# Minibinder mutations against a bacterial mRNA interferase

The target was a bacterial mRNA interferase, an enzyme that cleaves messenger RNA, and the binder was a helical protein of 84 residues.

Target sequence: MKSYIPKQGDFVVATFDPQTGHEQAGRRPALVISKQDFNQATGLAMICPVTNTNRHFSFHVTIPENDNLTGFIMVEQIKSLDIKARKVRHIGSADNEVLAEVLAILDACIY

Starting binder: DEADREEAELVLGLSSNVEERVAENLARPKTDPELRRRLARVTPGDLEEFGSAYRDVKRAVAAGDLPASTRAFRRVLRAGRKIL

In silico complex, binder last:
């Protein structure tokens, strides 16, 4: 079967590296930030991880309560993952307003 | 505490950068067709909300109220993206 190519705004699950120290490795949800044509060409996806822990941090975006995914998108934890090596799988799509808020935080951090 | 103060100062700094970019866009001559088209969607109410949100960030940070500064920061970003 052909591999899934993530697109911007997709929620995915991916395998994350062990963090420095005691942070968990494992299958975690994330929001795809990078465009699909970039992802296809490079085999990478830039993502923001999702946590279930509400730390009230200014750079975390709350996922609105819906049927499938809850949590907080950690925009400051953006990273690049190899799509195949990290077994990236589609699990949903972000609301347009959620994606826009994440991108606005990134824009504020970059420019 | 100190971590909260550091976060609030970061929020203020980022909000100030957004405000500077907004002010530059609003002051620029409207000879750029892309900028003109983008600003044509901006209402007086959008400008009022942006200004109010930015003032609220400054007030909340000065008061040491991190939750209020976080909420105002998100308003700055939301309103700013209509203008930027």
């Amino acid at each position: 079967m052909k591999s899934y190519i993530p697109k911007q705004g997709d929620f995915v699950v991916a395998t994350f590296d062990p963090q420095t120290g005691h942070e968990q490795a494992g299958r975690r949800p994330a929001l795809v930030i990078s465009k699909q044509d970039f992802n296809q060409a490079t085999g990478l996806a830039m993502i923001c991880p999702v946590t279930n822990t509400n730390r009230h941090f200014s750079f975390h975006v709350t996922i609105p309560e819906n049927d499938n995914l809850t949590g907080f998108i950690m925009v400051e934890q953006i990273k690049s993952l190899d799509i195949k090596a990290r077994k990236v799988r589609h699990i949903g799509s972000a609301d347009n307003e959620v994606l826009a808020e994440v991108l606005a935080i990134l824009d504020a951090c970059i420019y | 505490d100190e971590a909260d103060r550091e976060e609030a100062e970061l929020v203020l700094g980022l909000s100030s950068n957004v405000e500077e970019r907004v002010a530059e866009n609003l002051a620029r001559p409207k000879t750029d067709p892309e900028l003109r088209r983008r600003l044509a969607r901006v209402t007086p109410g959008d400008l009022e909300e942006f200004g109010s949100a930015y003032r609220d960030v400054k007030r909340a940070v000065a008061a040491g109220d991190l939750p209020a500064s976080t909420r105002a920061f998100r308003r700055v970003l939301r309103a700013g993206r209509k203008i930027l």

The site on the target comprised a loop from His56 to Phe59, the adjoining strand residues His60 and Val61, a helical face from Glu97 to Cys109, and Tyr111 at the chain's end. The binder met it with its first and fourth helices.

All structures and outcomes here came from computation, and no affinity was measured. Each variant was compared with the baseline, meaning the best design up to that point.

## Methionine in place of Glu7

Glu7, in the binder's first helix, lay against the target's Phe57 and Ser58 and hydrogen-bonded to Ser58, including its backbone. With methionine there, predicted affinity was about the same, and the baseline stood. Met7 lost the hydrogen bonds but touched Phe57, Ser58 and Phe59, so added nonpolar contact may have offset the loss.

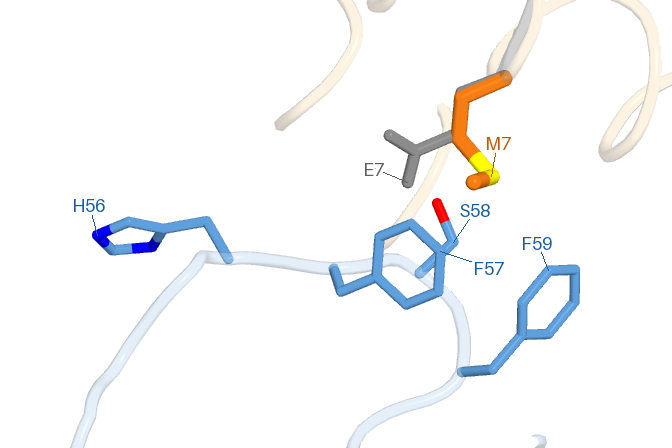
Methionine (orange) in place of Glu7 (gray), with the target's His56 to Phe59 in blue. Here and below, any dashes link polar atoms that lie close in one sampled model; some don't hold up in repeat predictions, and the text doesn't count them.

## Methionine in place of Phe73

Phe73, in the binder's fourth helix, rested on the target's Phe59. The calculation strongly disfavored methionine, which was dropped. The variant could not be placed reliably on the target, suggesting that a slender, flexible chain was a poor substitute for a broad aromatic ring.

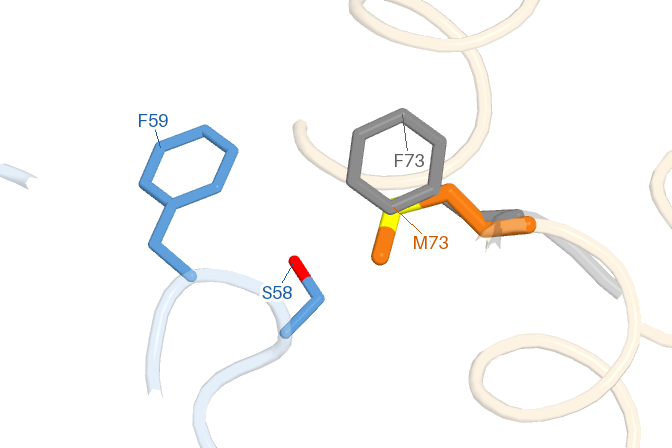
Methionine in place of Phe73, near the target's Ser58 and Phe59.

## Alanine in place of Gly13

Gly13, in the first helix, had no consistent contact with the target. Alanine raised predicted affinity, and this variant became the baseline. Ala13 made no lasting contact either, and the binder's Arg74 lost a hydrogen bond to the target's Ser58 backbone, so the contacts did not explain the gain. Alanine suits helices better than glycine and may have steadied this one.

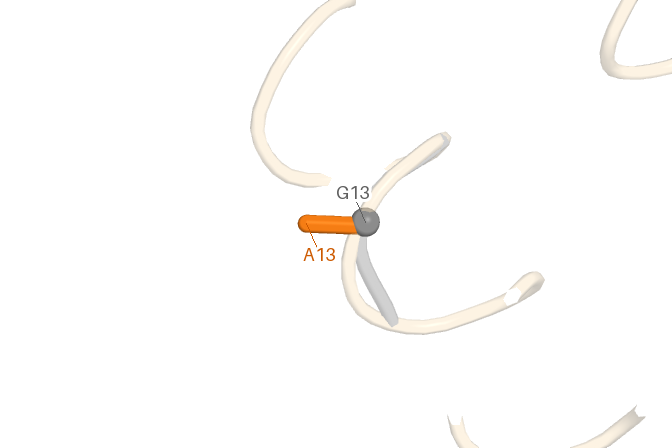
Alanine in place of Gly13, with no target residue close enough to draw.

## Phenylalanine in place of Leu14

The binder's Leu14, also in the first helix, leaned on the target's Phe59. The modelled interaction became much weaker with phenylalanine, so leucine stayed. Yet Phe14 touched the target's Ala108 and Cys109 as well as Phe59, and the binder's Arg74 regained its bond to the Ser58 backbone. The ring perhaps fitted the space poorly despite touching more residues.

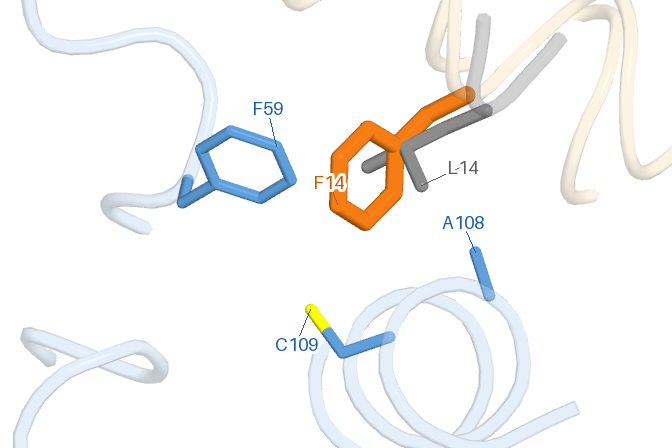
Phenylalanine in place of Leu14, beside the target's Phe59, Ala108 and Cys109.

## Lysine in place of Glu7

This mutation reversed the charge of the binder residue that hydrogen-bonded to the target's Ser58 and lay along Phe57. Predicted affinity was far lower, and glutamate was retained. No dependable binding arrangement emerged. Since neutral methionine had been tolerated, the likely problem was positive charge, possibly because the target's Arg55 was nearby.

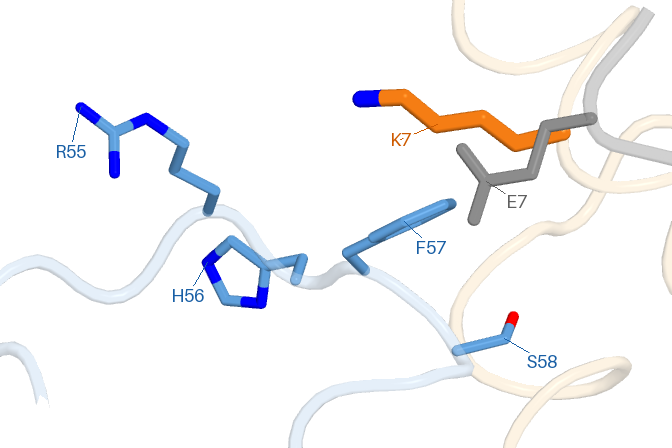
Lysine in place of Glu7, near the target's Arg55 to Ser58.

## Tryptophan in place of Phe73

In the current baseline, the binder's Phe73 touched the target's Ser58 and Phe59. Tryptophan was computed to be favorable and was carried forward with Ala13. Trp73 kept both contacts, reached the target's Ile105 and Ala108, and hydrogen-bonded to the Ser58 backbone. Its larger ring system probably bridged the target's loop and helix, while its indole NH offered a donor that phenylalanine and methionine lack.

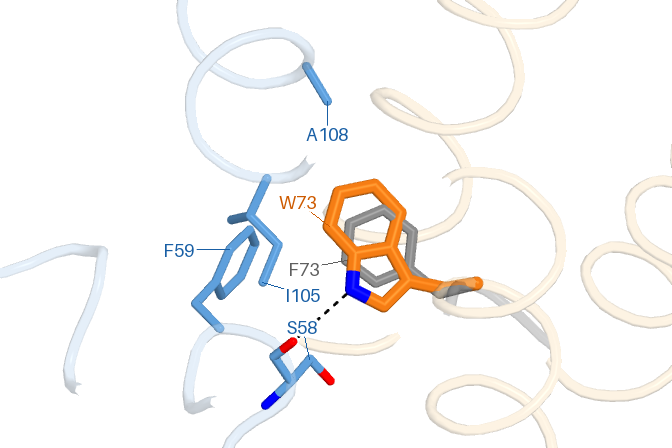
Tryptophan in place of Phe73, among the target's Ser58, Phe59, Ile105 and Ala108.

## Arginine in place of Asn25

Asn25, late in the binder's first helix, did not regularly touch the target. Arginine left the modelled interaction essentially unchanged and was not adopted. It found no partner on the target either.

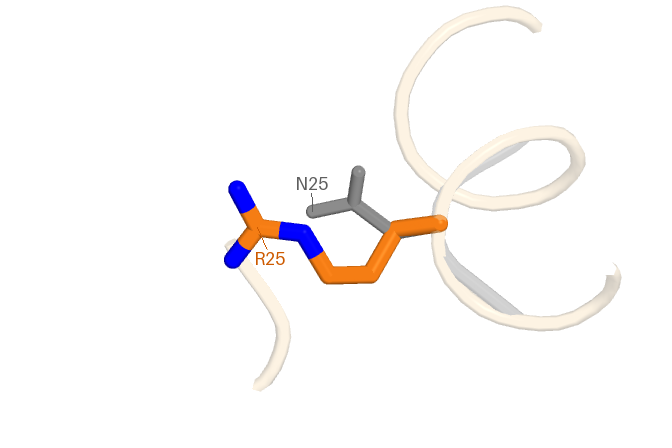
Arginine in place of Asn25, with no target residue within drawing range.

## Arginine in place of Glu20

Glu20, in the same helix, also lacked a stable target contact. The calculation favored arginine, which joined Ala13 and Trp73 in the baseline. Arg20 only grazed the target's Tyr111, too little to explain the result alone. Exchanging negative charge for positive may have suited the region around the target's Asp107 and C-terminus, although Arg20 formed no salt bridge with them.

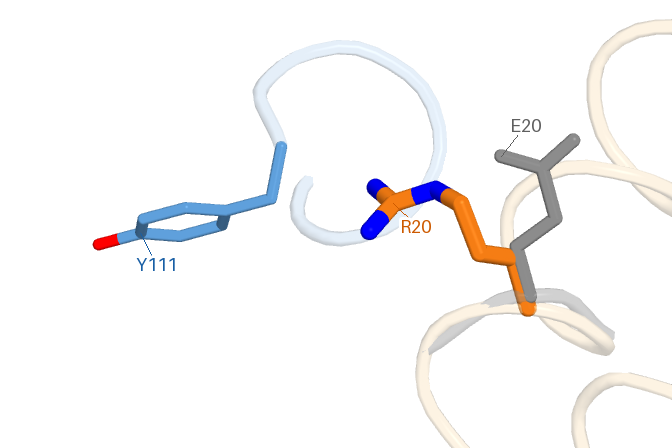
Arginine in place of Glu20, near the target's Tyr111.

## Serine in place of Glu7

Here a short polar side chain replaced the glutamate that contacted the target's Phe57 and bonded to Ser58. The modelled interaction got weaker, and Glu7 remained. Ser7 merely brushed Phe57, and the binder's Arg74 lost contact with the target's Ile105. Serine was apparently too short to supply either glutamate's hydrogen bonds or methionine's packing.

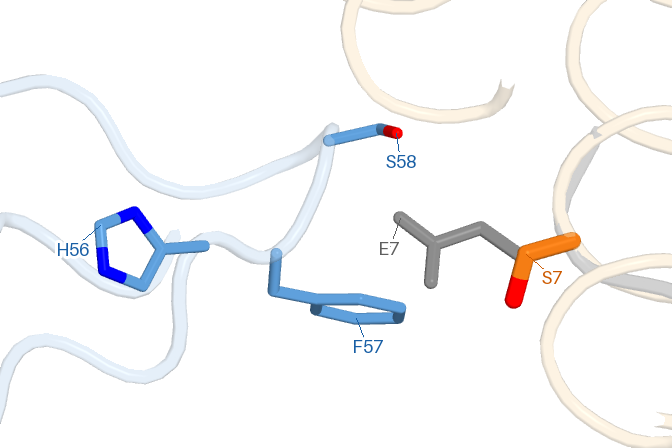
Serine in place of Glu7, beside the target's His56, Phe57 and Ser58.

## Arginine in place of Ala62

Ala62 sat in the binder's third helix, off the interface. Predicted affinity held about level with arginine, and the baseline was unchanged. Even this longer side chain did not engage the target.

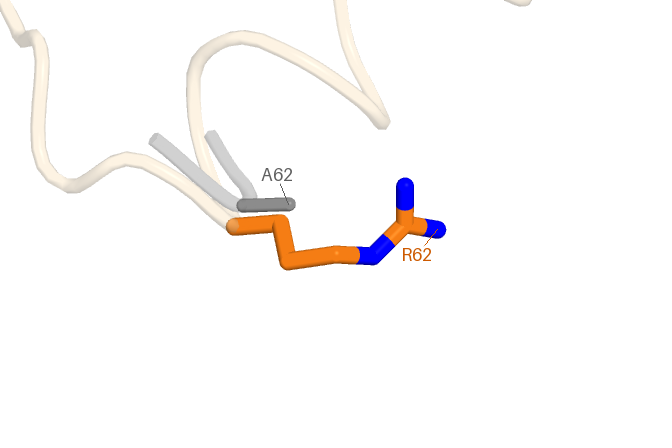
Arginine in place of Ala62, with no target residue near enough to show.

## Tyrosine in place of Val11

Val11, in the binder's first helix, had only marginal contact with the target's Ser58. Tyrosine was computed to be highly unfavorable and was discarded. The complex had no trustworthy predicted arrangement. A bulky ring may have crowded the target's loop where valine had just fitted.

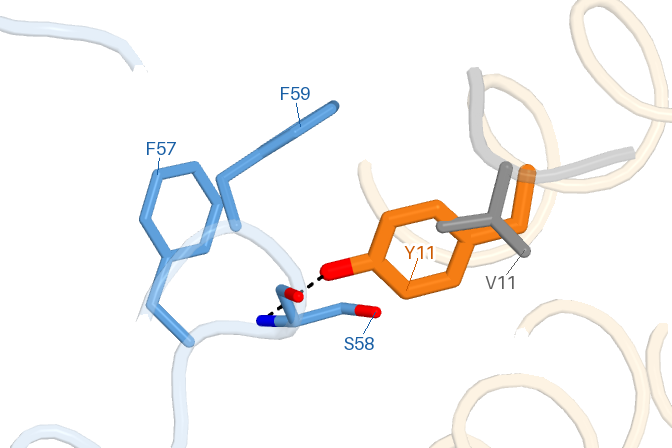
Tyrosine in place of Val11, next to the target's Phe57, Ser58 and Phe59.

## Glycine in place of Asn17

In this baseline, Asn17 of the first helix hydrogen-bonded to the backbone of the target's Tyr111. Glycine made little difference to predicted affinity, so asparagine was kept. The bond vanished and the binder's Arg74 left the target's Ile105, while its Leu14 gained contact with the target's Cys109. The bond was perhaps minor, or offset by the new packing.

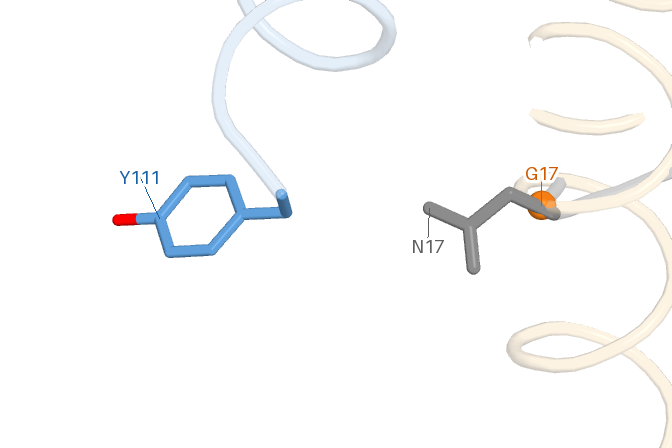
Glycine in place of Asn17, near the target's Tyr111.

## Threonine in place of Leu14

A smaller, polar residue replaced the binder leucine that rested on the target's Phe59. Predicted affinity fell sharply, and the mutation was set aside. Thr14 touched the target's Ala108 instead of Phe59, and the binder's Trp73 lost both its Ser58 backbone bond and its Ala108 contact. New contacts from the binder's Asn17 to Tyr111, and from Trp73 and Arg74 to Ser58, evidently did not compensate. Together with the phenylalanine result, this suggested a need for leucine's particular size and shape.

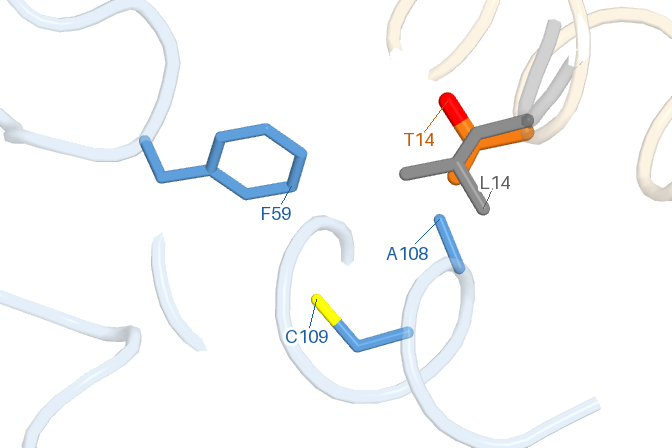
Threonine in place of Leu14, with the target's Phe59, Ala108 and Cys109.

## Arginine in place of Lys30

Lys30 lay in a binder loop without persistent target contact. The calculation was largely indifferent to arginine, and lysine stayed. Arg30 preserved the charge and likewise remained off the interface.

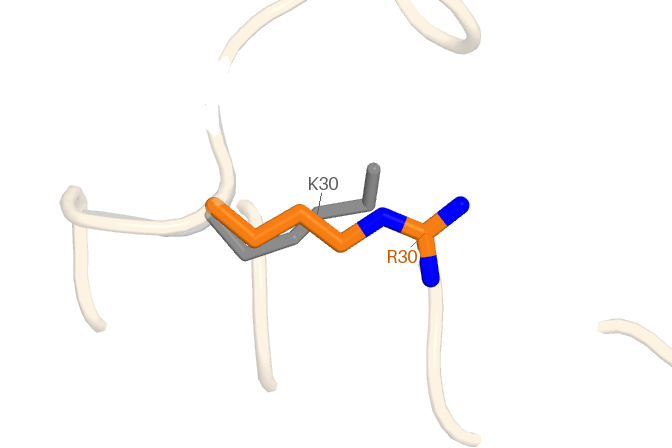
Arginine in place of Lys30, with no target residue close enough to appear.

## Phenylalanine in place of Trp73

The binder's Trp73 now touched the target's Phe59, Ile105 and Ala108 and bonded to the Ser58 backbone. Restoring phenylalanine lowered predicted affinity, so tryptophan was retained. Phe73 contacted only Phe59, supporting the inference that tryptophan's reach and hydrogen bond mattered with Arg20 present too.

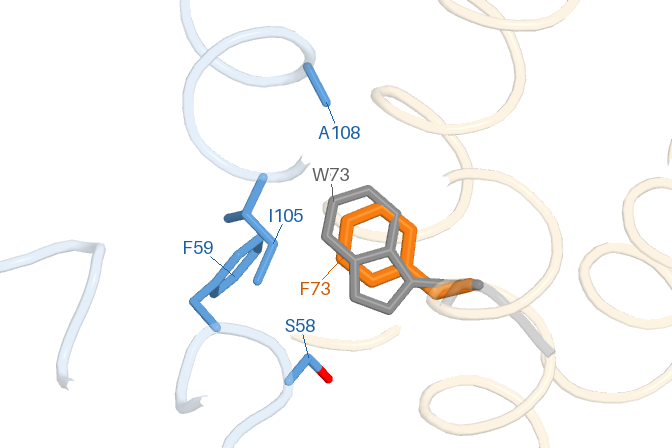
Phenylalanine in place of Trp73, among the target's Ser58, Phe59, Ile105 and Ala108.

## Phenylalanine in place of Leu14, alongside Arg20 and Trp73

The binder's Leu14 still lay against the target's Phe59 when phenylalanine was tried in this later baseline. The mutation was heavily disfavored by the calculation and was not kept. As before, Phe14 added contacts with the target's Ala108 and Cys109, and the binder's Arg74 bonded to the Ser58 backbone. This time Trp73 also lost contact with the target's Ile105, consistent with the ring disturbing a close fit.

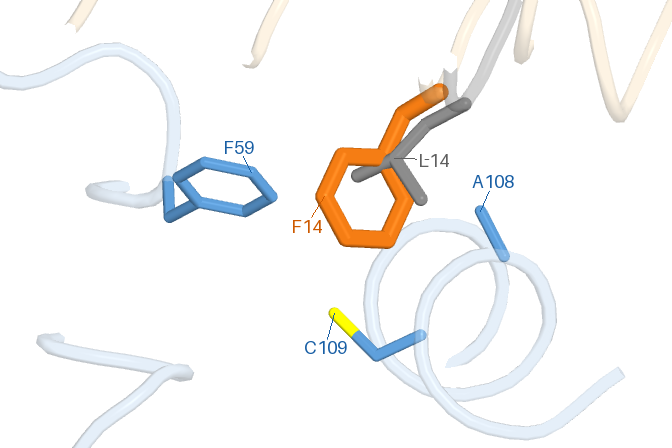
Phenylalanine in place of Leu14 in the later baseline, beside the target's Phe59, Ala108 and Cys109.

## The final design

The best design carried alanine in place of Gly13, arginine in place of Glu20 and tryptophan in place of Phe73. Its predicted affinity was far higher than the starting binder's, and its interface was modelled with confidence.

Final binder: DEADREEAELVLALSSNVERRVAENLARPKTDPELRRRLARVTPGDLEEFGSAYRDVKRAVAAGDLPASTRAWRRVLRAGRKIL

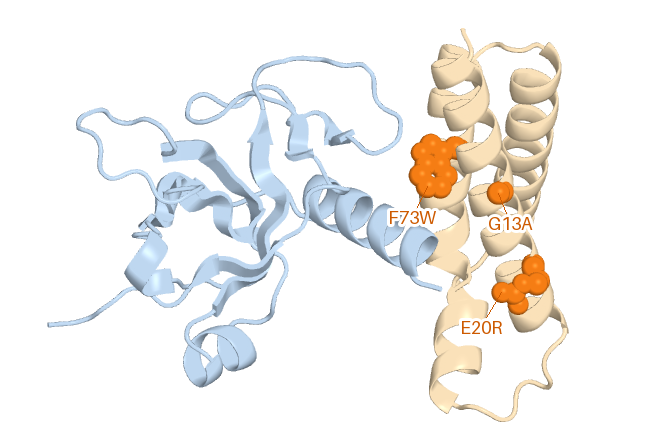
The final complex, with the target pale blue, the binder pale orange and the mutated side chains as orange spheres.

## What the target wants from a binder

The predictions favored a close hydrophobic fit around the target's Phe59, supplied by the binder's Leu10, Leu14 and Trp73. Position 14 preferred leucine to both a larger ring and a smaller polar residue. Position 73 preferred a large aromatic that reached the target's Ile105 and Ala108 and donated a bond to the Ser58 backbone. Position 7 needed length without positive charge, with glutamate or methionine serving. Away from the center, the calculation favored alanine at 13 and arginine at 20, for less certain reasons.

Other modelled contacts were never tested by mutation. The binder's Arg21 formed a salt bridge with the target's Asp107, Arg74 and Arg78 with Glu101, and Arg81 with Glu97. The binder's Thr70 bonded to Ser58, and its Leu77 covered Ala104 and Ile105.

The predictions argued against lysine or serine at binder position 7, tyrosine at 11, phenylalanine or threonine at 14, and methionine or phenylalanine at 73. The mutations tried at 17, 25, 30 and 62 offered no clear computed benefit.